The target is a DUF5655 domain-containing protein from Nocardioides.

Target sequence: MTGSVDEFFDGDPTARQIHDRLVGEFTAVEGVVVHVSRSQVAYRLGRTFAIEWRPGRYLRSEVPLVLSLPLRQRLESTRFKQVVQVARGTWMHHLELRSAAEVDDEVRRWIRLARGQAQEPRT

Starting minibinder: GKEEEKQAKKELKEAIKLVKKMKKEVIKKGLKKYKLKDFDLMAEAVSKKFKSASAVVIALGLIDDFLE

Structure prediction before any mutation:
Amino acid sequence: MTGSVDEFFDGDPTARQIHDRLVGEFTAVEGVVVHVSRSQVAYRLGRTFAIEWRPGRYLRSEVPLVLSLPLRQRLESTRFKQVVQVARGTWMHHLELRSAAEVDDEVRRWIRLARGQAQEPRT
Amino acid sequence: GKEEEKQAKKELKEAIKLVKKMKKEVIKKGLKKYKLKDFDLMAEAVSKKFKSASAVVIALGLIDDFLE
């Protein structure tokens, strides 16, 4: 059963504050589909370009929110908890976010990169 | 580093296999009206076995898609 974004973040005000700093960047262009499932909020432009999830619901983690970004290349940054090639030409980057202050221009640039790549044709 | 990424890719492959196996078991049981309980059981199996962020988030996404 899918719910709303409000329901997804219910009971976790820290994760909600972080999400509120991110959402403008996810939806800055028209046509973004927001898909809320039990475990995730996924943002799509044809392809999924960003996933939000709450690791403390599934792992022993104090991290309020993880932002997972598929990109066509591996980025080199110590801010990523994990970077894994999950398919040919696709690297998943997992960014742990503990406060709204951590949503800075660098994070916004990464979201814009992933969003732009989701619209590129595959040949 | 490289060994950590290699282990994470191995966990991802194993997590996808586990989800496929669990989906077959749920279909075999015909328990569509227990979707919430099925999610909790499948999610627990994944989270108990895997620690990699990629394995967990991708497996949970597959479970979500299956139960929709």

All structures and binding outcomes here are computed predictions, not measurements.

## Trial 1

Q: Consider F39T with D64H in the binder. Does the pair raise, lower, or preserve predicted binding?

A: It lowers it greatly. In the starting design, F39 rests against target R38 and Y58, while D64 hydrogen-bonds to target S37 and S39. The variant has no reliable bound model. Losing either the aromatic ring or the carboxylate could be responsible.

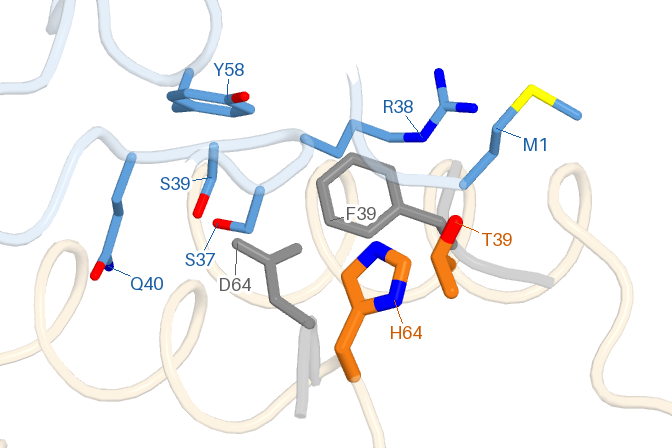
D64H and F39T laid onto the earlier pose, with old side chains gray, new ones orange, and target residues including S37, R38, S39 and Y58 blue. Here and below, any dashes link polar atoms that lie close in one sampled model; the description keeps to bonds found in a majority of the models.

## Trial 2

Q: Verdict on A43I with S52T?

A: Detrimental, by prediction. I43 packs against target Y58, which alanine only grazes, but T52 loses serine's hydrogen bond to target Q82. Binder L36 also leaves target R38. The added packing may not repay these losses.

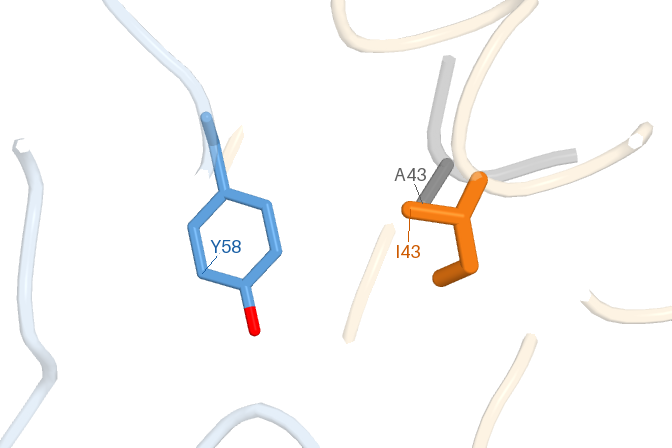
A43I beside target Y58.

## Trial 3

Q: What happens to binding when the binder carries A53L and D65K?

A: Predicted binding improves greatly, and this becomes the running best. A53 touches target W53 and H94. Leucine keeps both and reaches target K81, though a backbone hydrogen bond to target Q82 is lost. Binder position 65 has no lasting contact before or after, so fuller hydrophobic packing by L53 is the likelier cause, although neither change is tested alone.

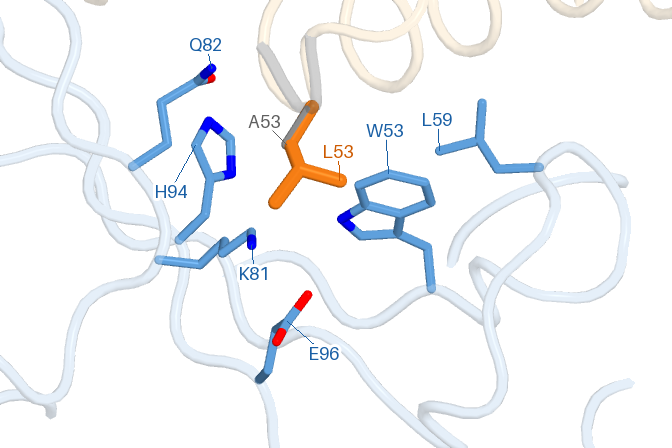
A53L among target W53, K81, Q82 and H94.

## Trial 4

Q: Tell me whether L53S with D64Q affects binding.

A: It seems to: predicted binding weakens sharply, and the binder cannot be placed with confidence. Serine is probably too small to replace leucine against target W53, K81 and H94. Glutamine, longer than aspartate and uncharged, may fit poorly at target S37 and S39.

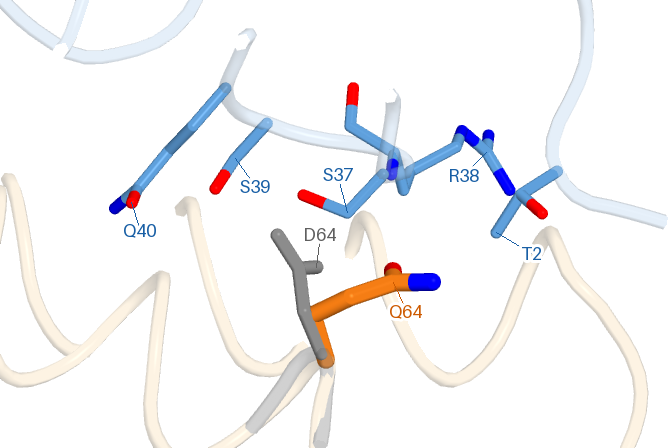
D64Q laid onto the earlier pose near target S37, R38 and S39.

## Trial 5

Q: Is the Q7E, K9Q variant a stronger binder than the running best?

A: No, it is predicted to be equivalent and is not kept. K9 lies against target Q85, whereas Q9 hydrogen-bonds to that residue's backbone, perhaps an even trade. Binder position 7 makes no stable contact either way.

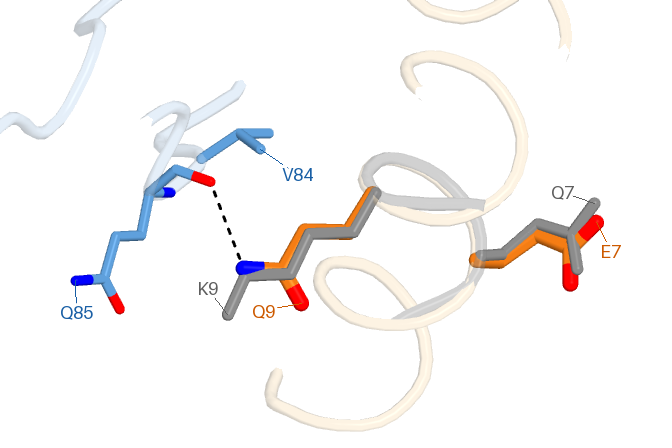
K9Q and Q7E, shown with target V84 and Q85.

## Trial 6

Q: Consider L53Q with S54W. Does the pair raise, lower, or preserve predicted binding?

A: It lowers it greatly, leaving no dependable pose. S54 hydrogen-bonds to target Q82 and H94 while tucked against target V84, a space probably too tight for tryptophan. Q53 would also put a polar amide where leucine meets the target's aromatic rings.

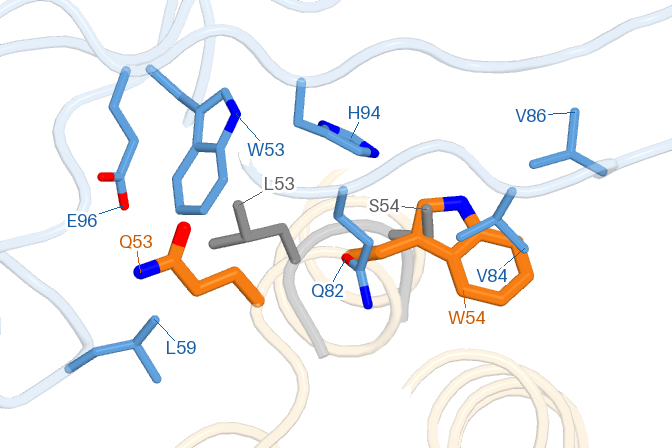
S54W and L53Q with target W53, Q82, V84 and H94.

## Trial 7

Q: Verdict on A8V, S54V and G61E?

A: Strongly detrimental in the prediction, with no trustworthy bound structure. V54 lacks the hydroxyl that bonds to target Q82 and H94. A8 skims target Q82 and V84, and G61 skims target S39 and Q40, so larger replacements might crowd those spots.

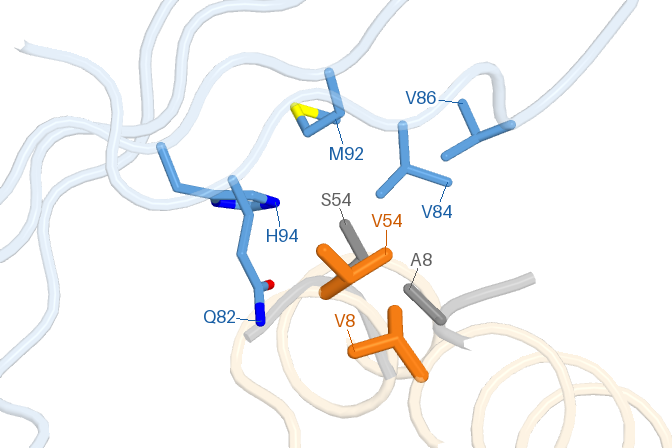
S54V and A8V with target Q82, V84 and H94.

## Trial 8

Q: What happens to binding when the binder carries D40L, S52N and S54L?

A: Predicted binding deteriorates sharply. L54 reaches target V86 and M92 but gives up serine's side-chain hydrogen bonds, and binder L12 and I58 lose target V86. The salt bridge from D40 to target R38 and the bond from S52 to target Q82 also vanish. Extra hydrophobic contact appears a poor substitute.

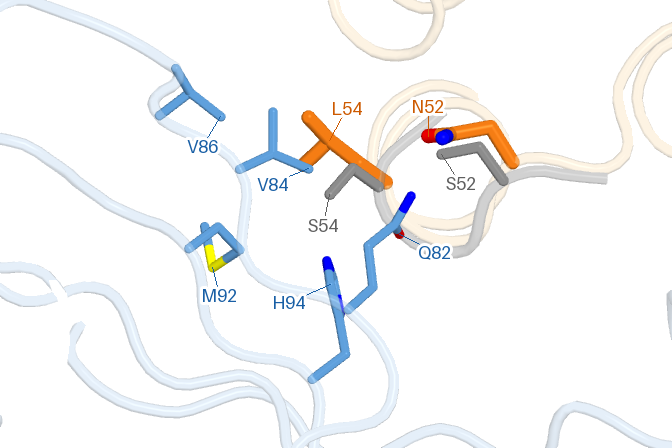
S54L and S52N with target Q82, V86, M92 and H94.

## Trial 9

Q: Tell me whether D40M, S47Y and S54Y affect binding.

A: They seem to: modelled binding weakens greatly. M40 trades the salt bridge with target R38 for contact with target Y58. Y47 meets target L59 instead of bonding to the target Y58 backbone. Y54 reaches target V86 and M92 but loses serine's side-chain bonds. Each change swaps polar pairing for packing, which may explain the decline.

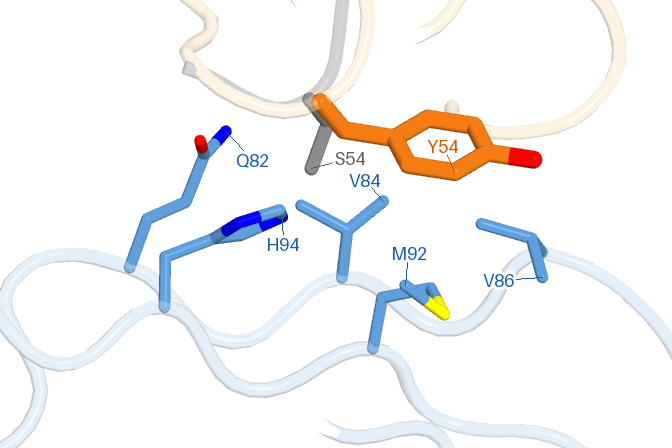
S54Y among target Q82, V84, V86, M92 and H94.

## Trial 10

Q: Is the S47D, V57A, E68R variant a stronger binder than the running best?

A: No, it is predicted to be much weaker. D47 touches target L59 and loses serine's hold on target Y58, while R68 drops glutamate's hydrogen bond to target H35. A57 retains valine's contacts with target Q40 and W53, though it offers less nonpolar surface. Any of the three could contribute.

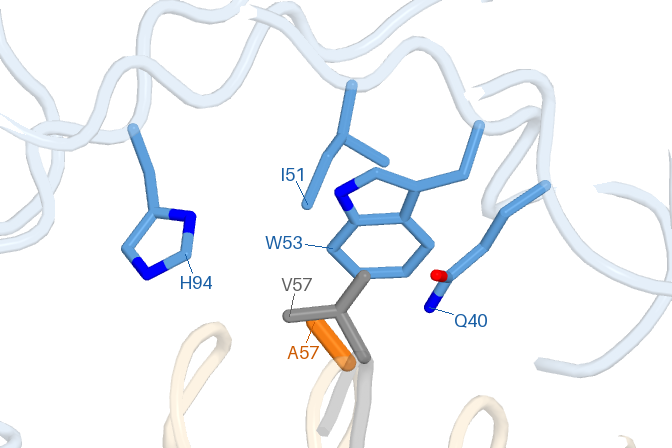
V57A with target Q40, I51, W53 and H94.

## Trial 11

Q: Consider G1S, K9Q and Y34D. Do they raise, lower, or preserve predicted binding?

A: They raise it, and all three join the running best. Q9, on the first helix, replaces lysine's packing with a hydrogen bond to the target Q85 backbone and also touches target V84. Binder loop positions 1 and 34 have no stable contact before or after. Since K9Q is neutral alongside Q7E in trial 5, the contacts do not fully explain the gain.

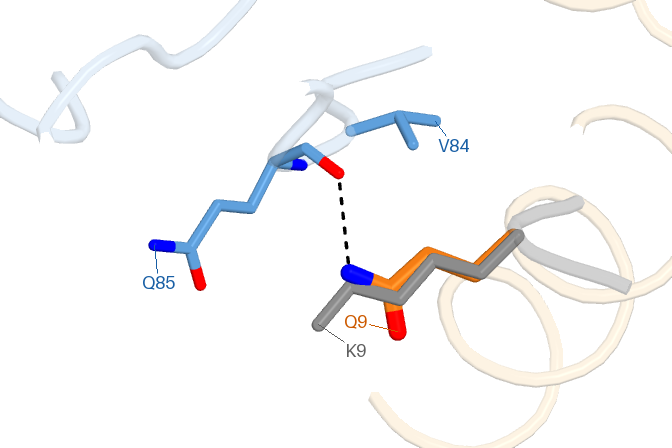
K9Q beside target V84 and Q85.

## Trial 12

Q: Verdict on F50L with D64Y?

A: Predicted to be strongly detrimental, with no convincing placement of the binder. F50 only brushes target L59, whereas D64 bonds to target S37 and S39. Replacing that compact hydrogen-bond acceptor with a bulky ring is the more plausible cause.

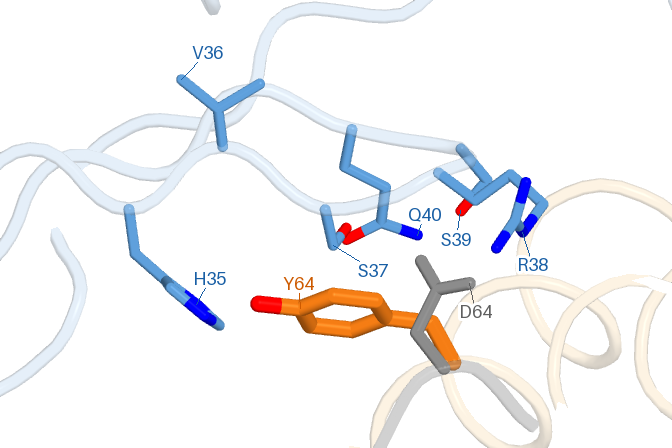
D64Y laid onto the earlier pose near target H35, S37 and S39.

## Trial 13

Q: What happens to binding when the binder carries L12D, S47P and L53Y?

A: Computed binding deteriorates greatly, and the binder shifts. Y53 keeps leucine's partners and adds others, including a hydrogen bond to target E96. However, D12 loses leucine's hydrophobic contact with target V86, and P47 loses target Y58 and may distort the second helix. Those losses could mask any local gain.

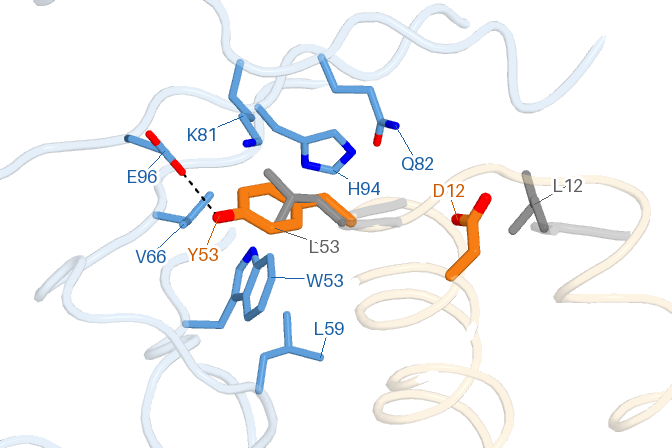
L53Y and L12D, shown with target W53, K81, H94 and E96.

## Trial 14

Q: Tell me whether E5F, F39N and S52Y affect binding.

A: They seem to: predicted binding weakens. F5 lies against target R74 and W91, but gives up glutamate's salt bridge to that arginine and its bond to the target Q85 backbone. N39 loses most of phenylalanine's contact with target R38, S39 and Y58. Y52 touches target Q82 without serine's hydrogen bond. The new rings apparently do not compensate.

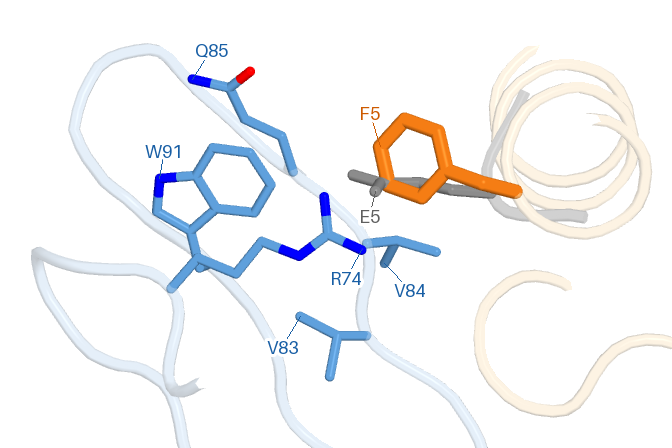
E5F with target R74, Q85 and W91.

## Trial 15

Q: Is the Q9P, S47D, E68R variant a stronger binder than the running best?

A: No, it is expected to be far weaker. P9 loses the bond to target Q85 and may disturb the first helix. D47 bonds to the target backbone at L59 rather than Y58, and R68 again loses target H35. Trial 10 shares S47D and E68R, casting suspicion on that pair without separating them.

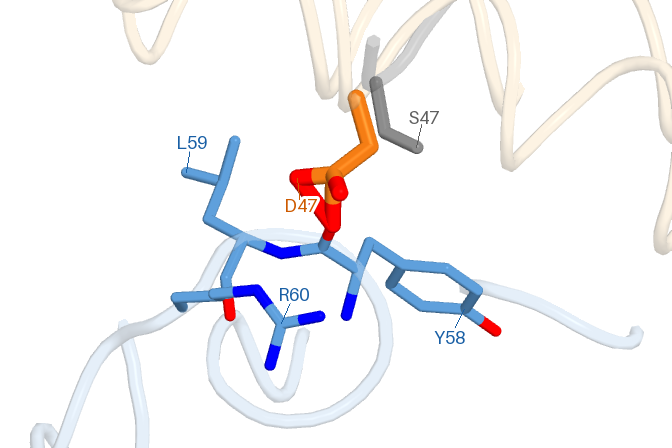
S47D beside target Y58, L59 and R60.

## Trial 16

Q: Consider L36Q with E68L. Does the pair raise, lower, or preserve predicted binding?

A: It preserves it, and the running best stays. Q36 hydrogen-bonds to target R38 in place of leucine's packing, and the binder's L67 backbone gains a bond to the same arginine. These may offset L68 losing the bond to target H35, or that bond may matter little.

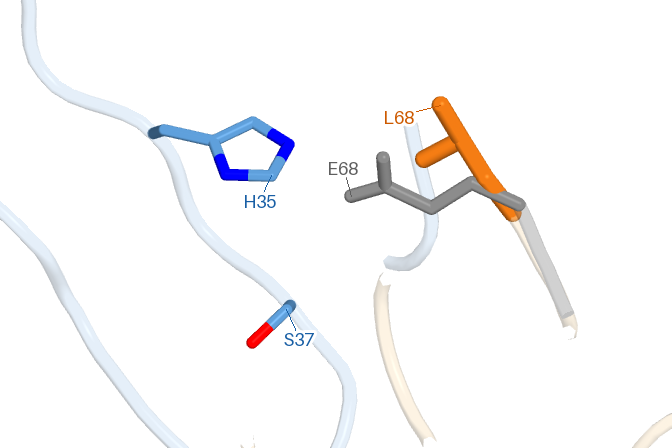
E68L near target H35 and S37.

## Trial 17

Q: Verdict on F50M, K51N and L60F?

A: Strongly detrimental, as modelled. F60 keeps leucine's partners, target S39 and Y58, but binder S47 stops packing against that tyrosine. M50 still grazes target L59, while N51 loses lysine's faint contact there. Crowding by F60 is possible, but the contacts do not account for so large a drop.

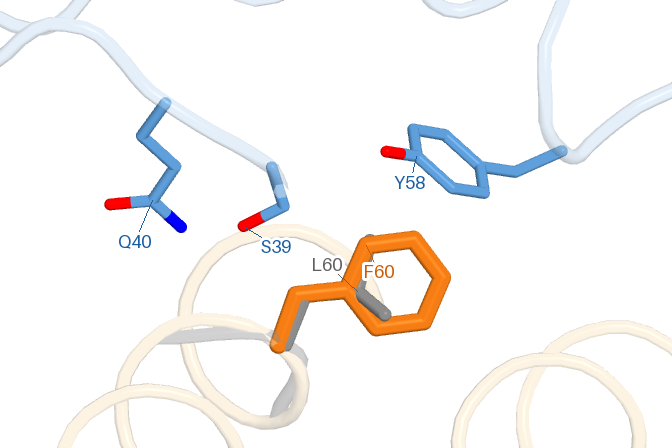
L60F with target S39, Q40 and Y58.

## What this target wants

The overall best design comes from trial 11. It carries G1S, K9Q, Y34D, A53L and D65K, has a confidently modelled interface, and is predicted to bind far better than the start.

Final sequence: SKEEEKQAQKELKEAIKLVKKMKKEVIKKGLKKDKLKDFDLMAEAVSKKFKSLSAVVIALGLIDKFLE

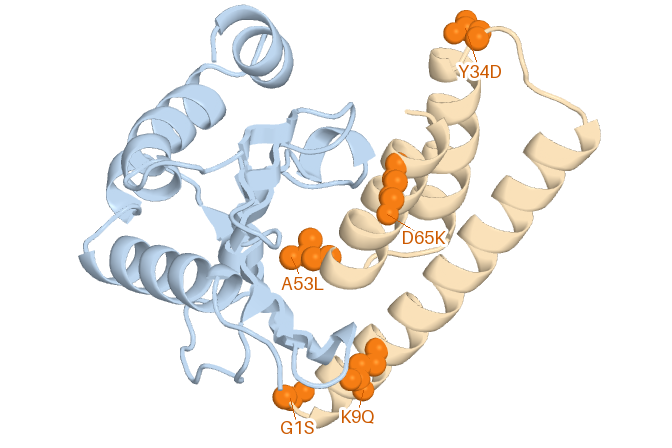
The final complex, with the target pale blue, the binder pale orange, and side chains that differ from the start as orange spheres.

Every trial combines changes, so preferences at single positions are inferences. On the binder's third helix, the predictions favor leucine at 53 against target W53, K81 and H94, a small hydrogen-bonding serine at 54 for target Q82 and H94, and aspartate at 64 for target S37 and S39. Aliphatic binder residues V57, I58 and L60 fill in between.

Around that helix, they favor binder S47 and aromatic F39 at target Y58, S52 bonded to target Q82, hydrophobic L12 on target V86, and acidic E5 opposite target R74. Binder positions 9 and 36 tolerate glutamine, and 68 tolerates leucine.

The predictions disfavor variants that enlarge the binder's S54, replace D64 or S47, put serine or glutamine at 53, or introduce proline into a helix. Added bulk generally fares poorly when it costs a well-placed side-chain hydrogen bond or salt bridge.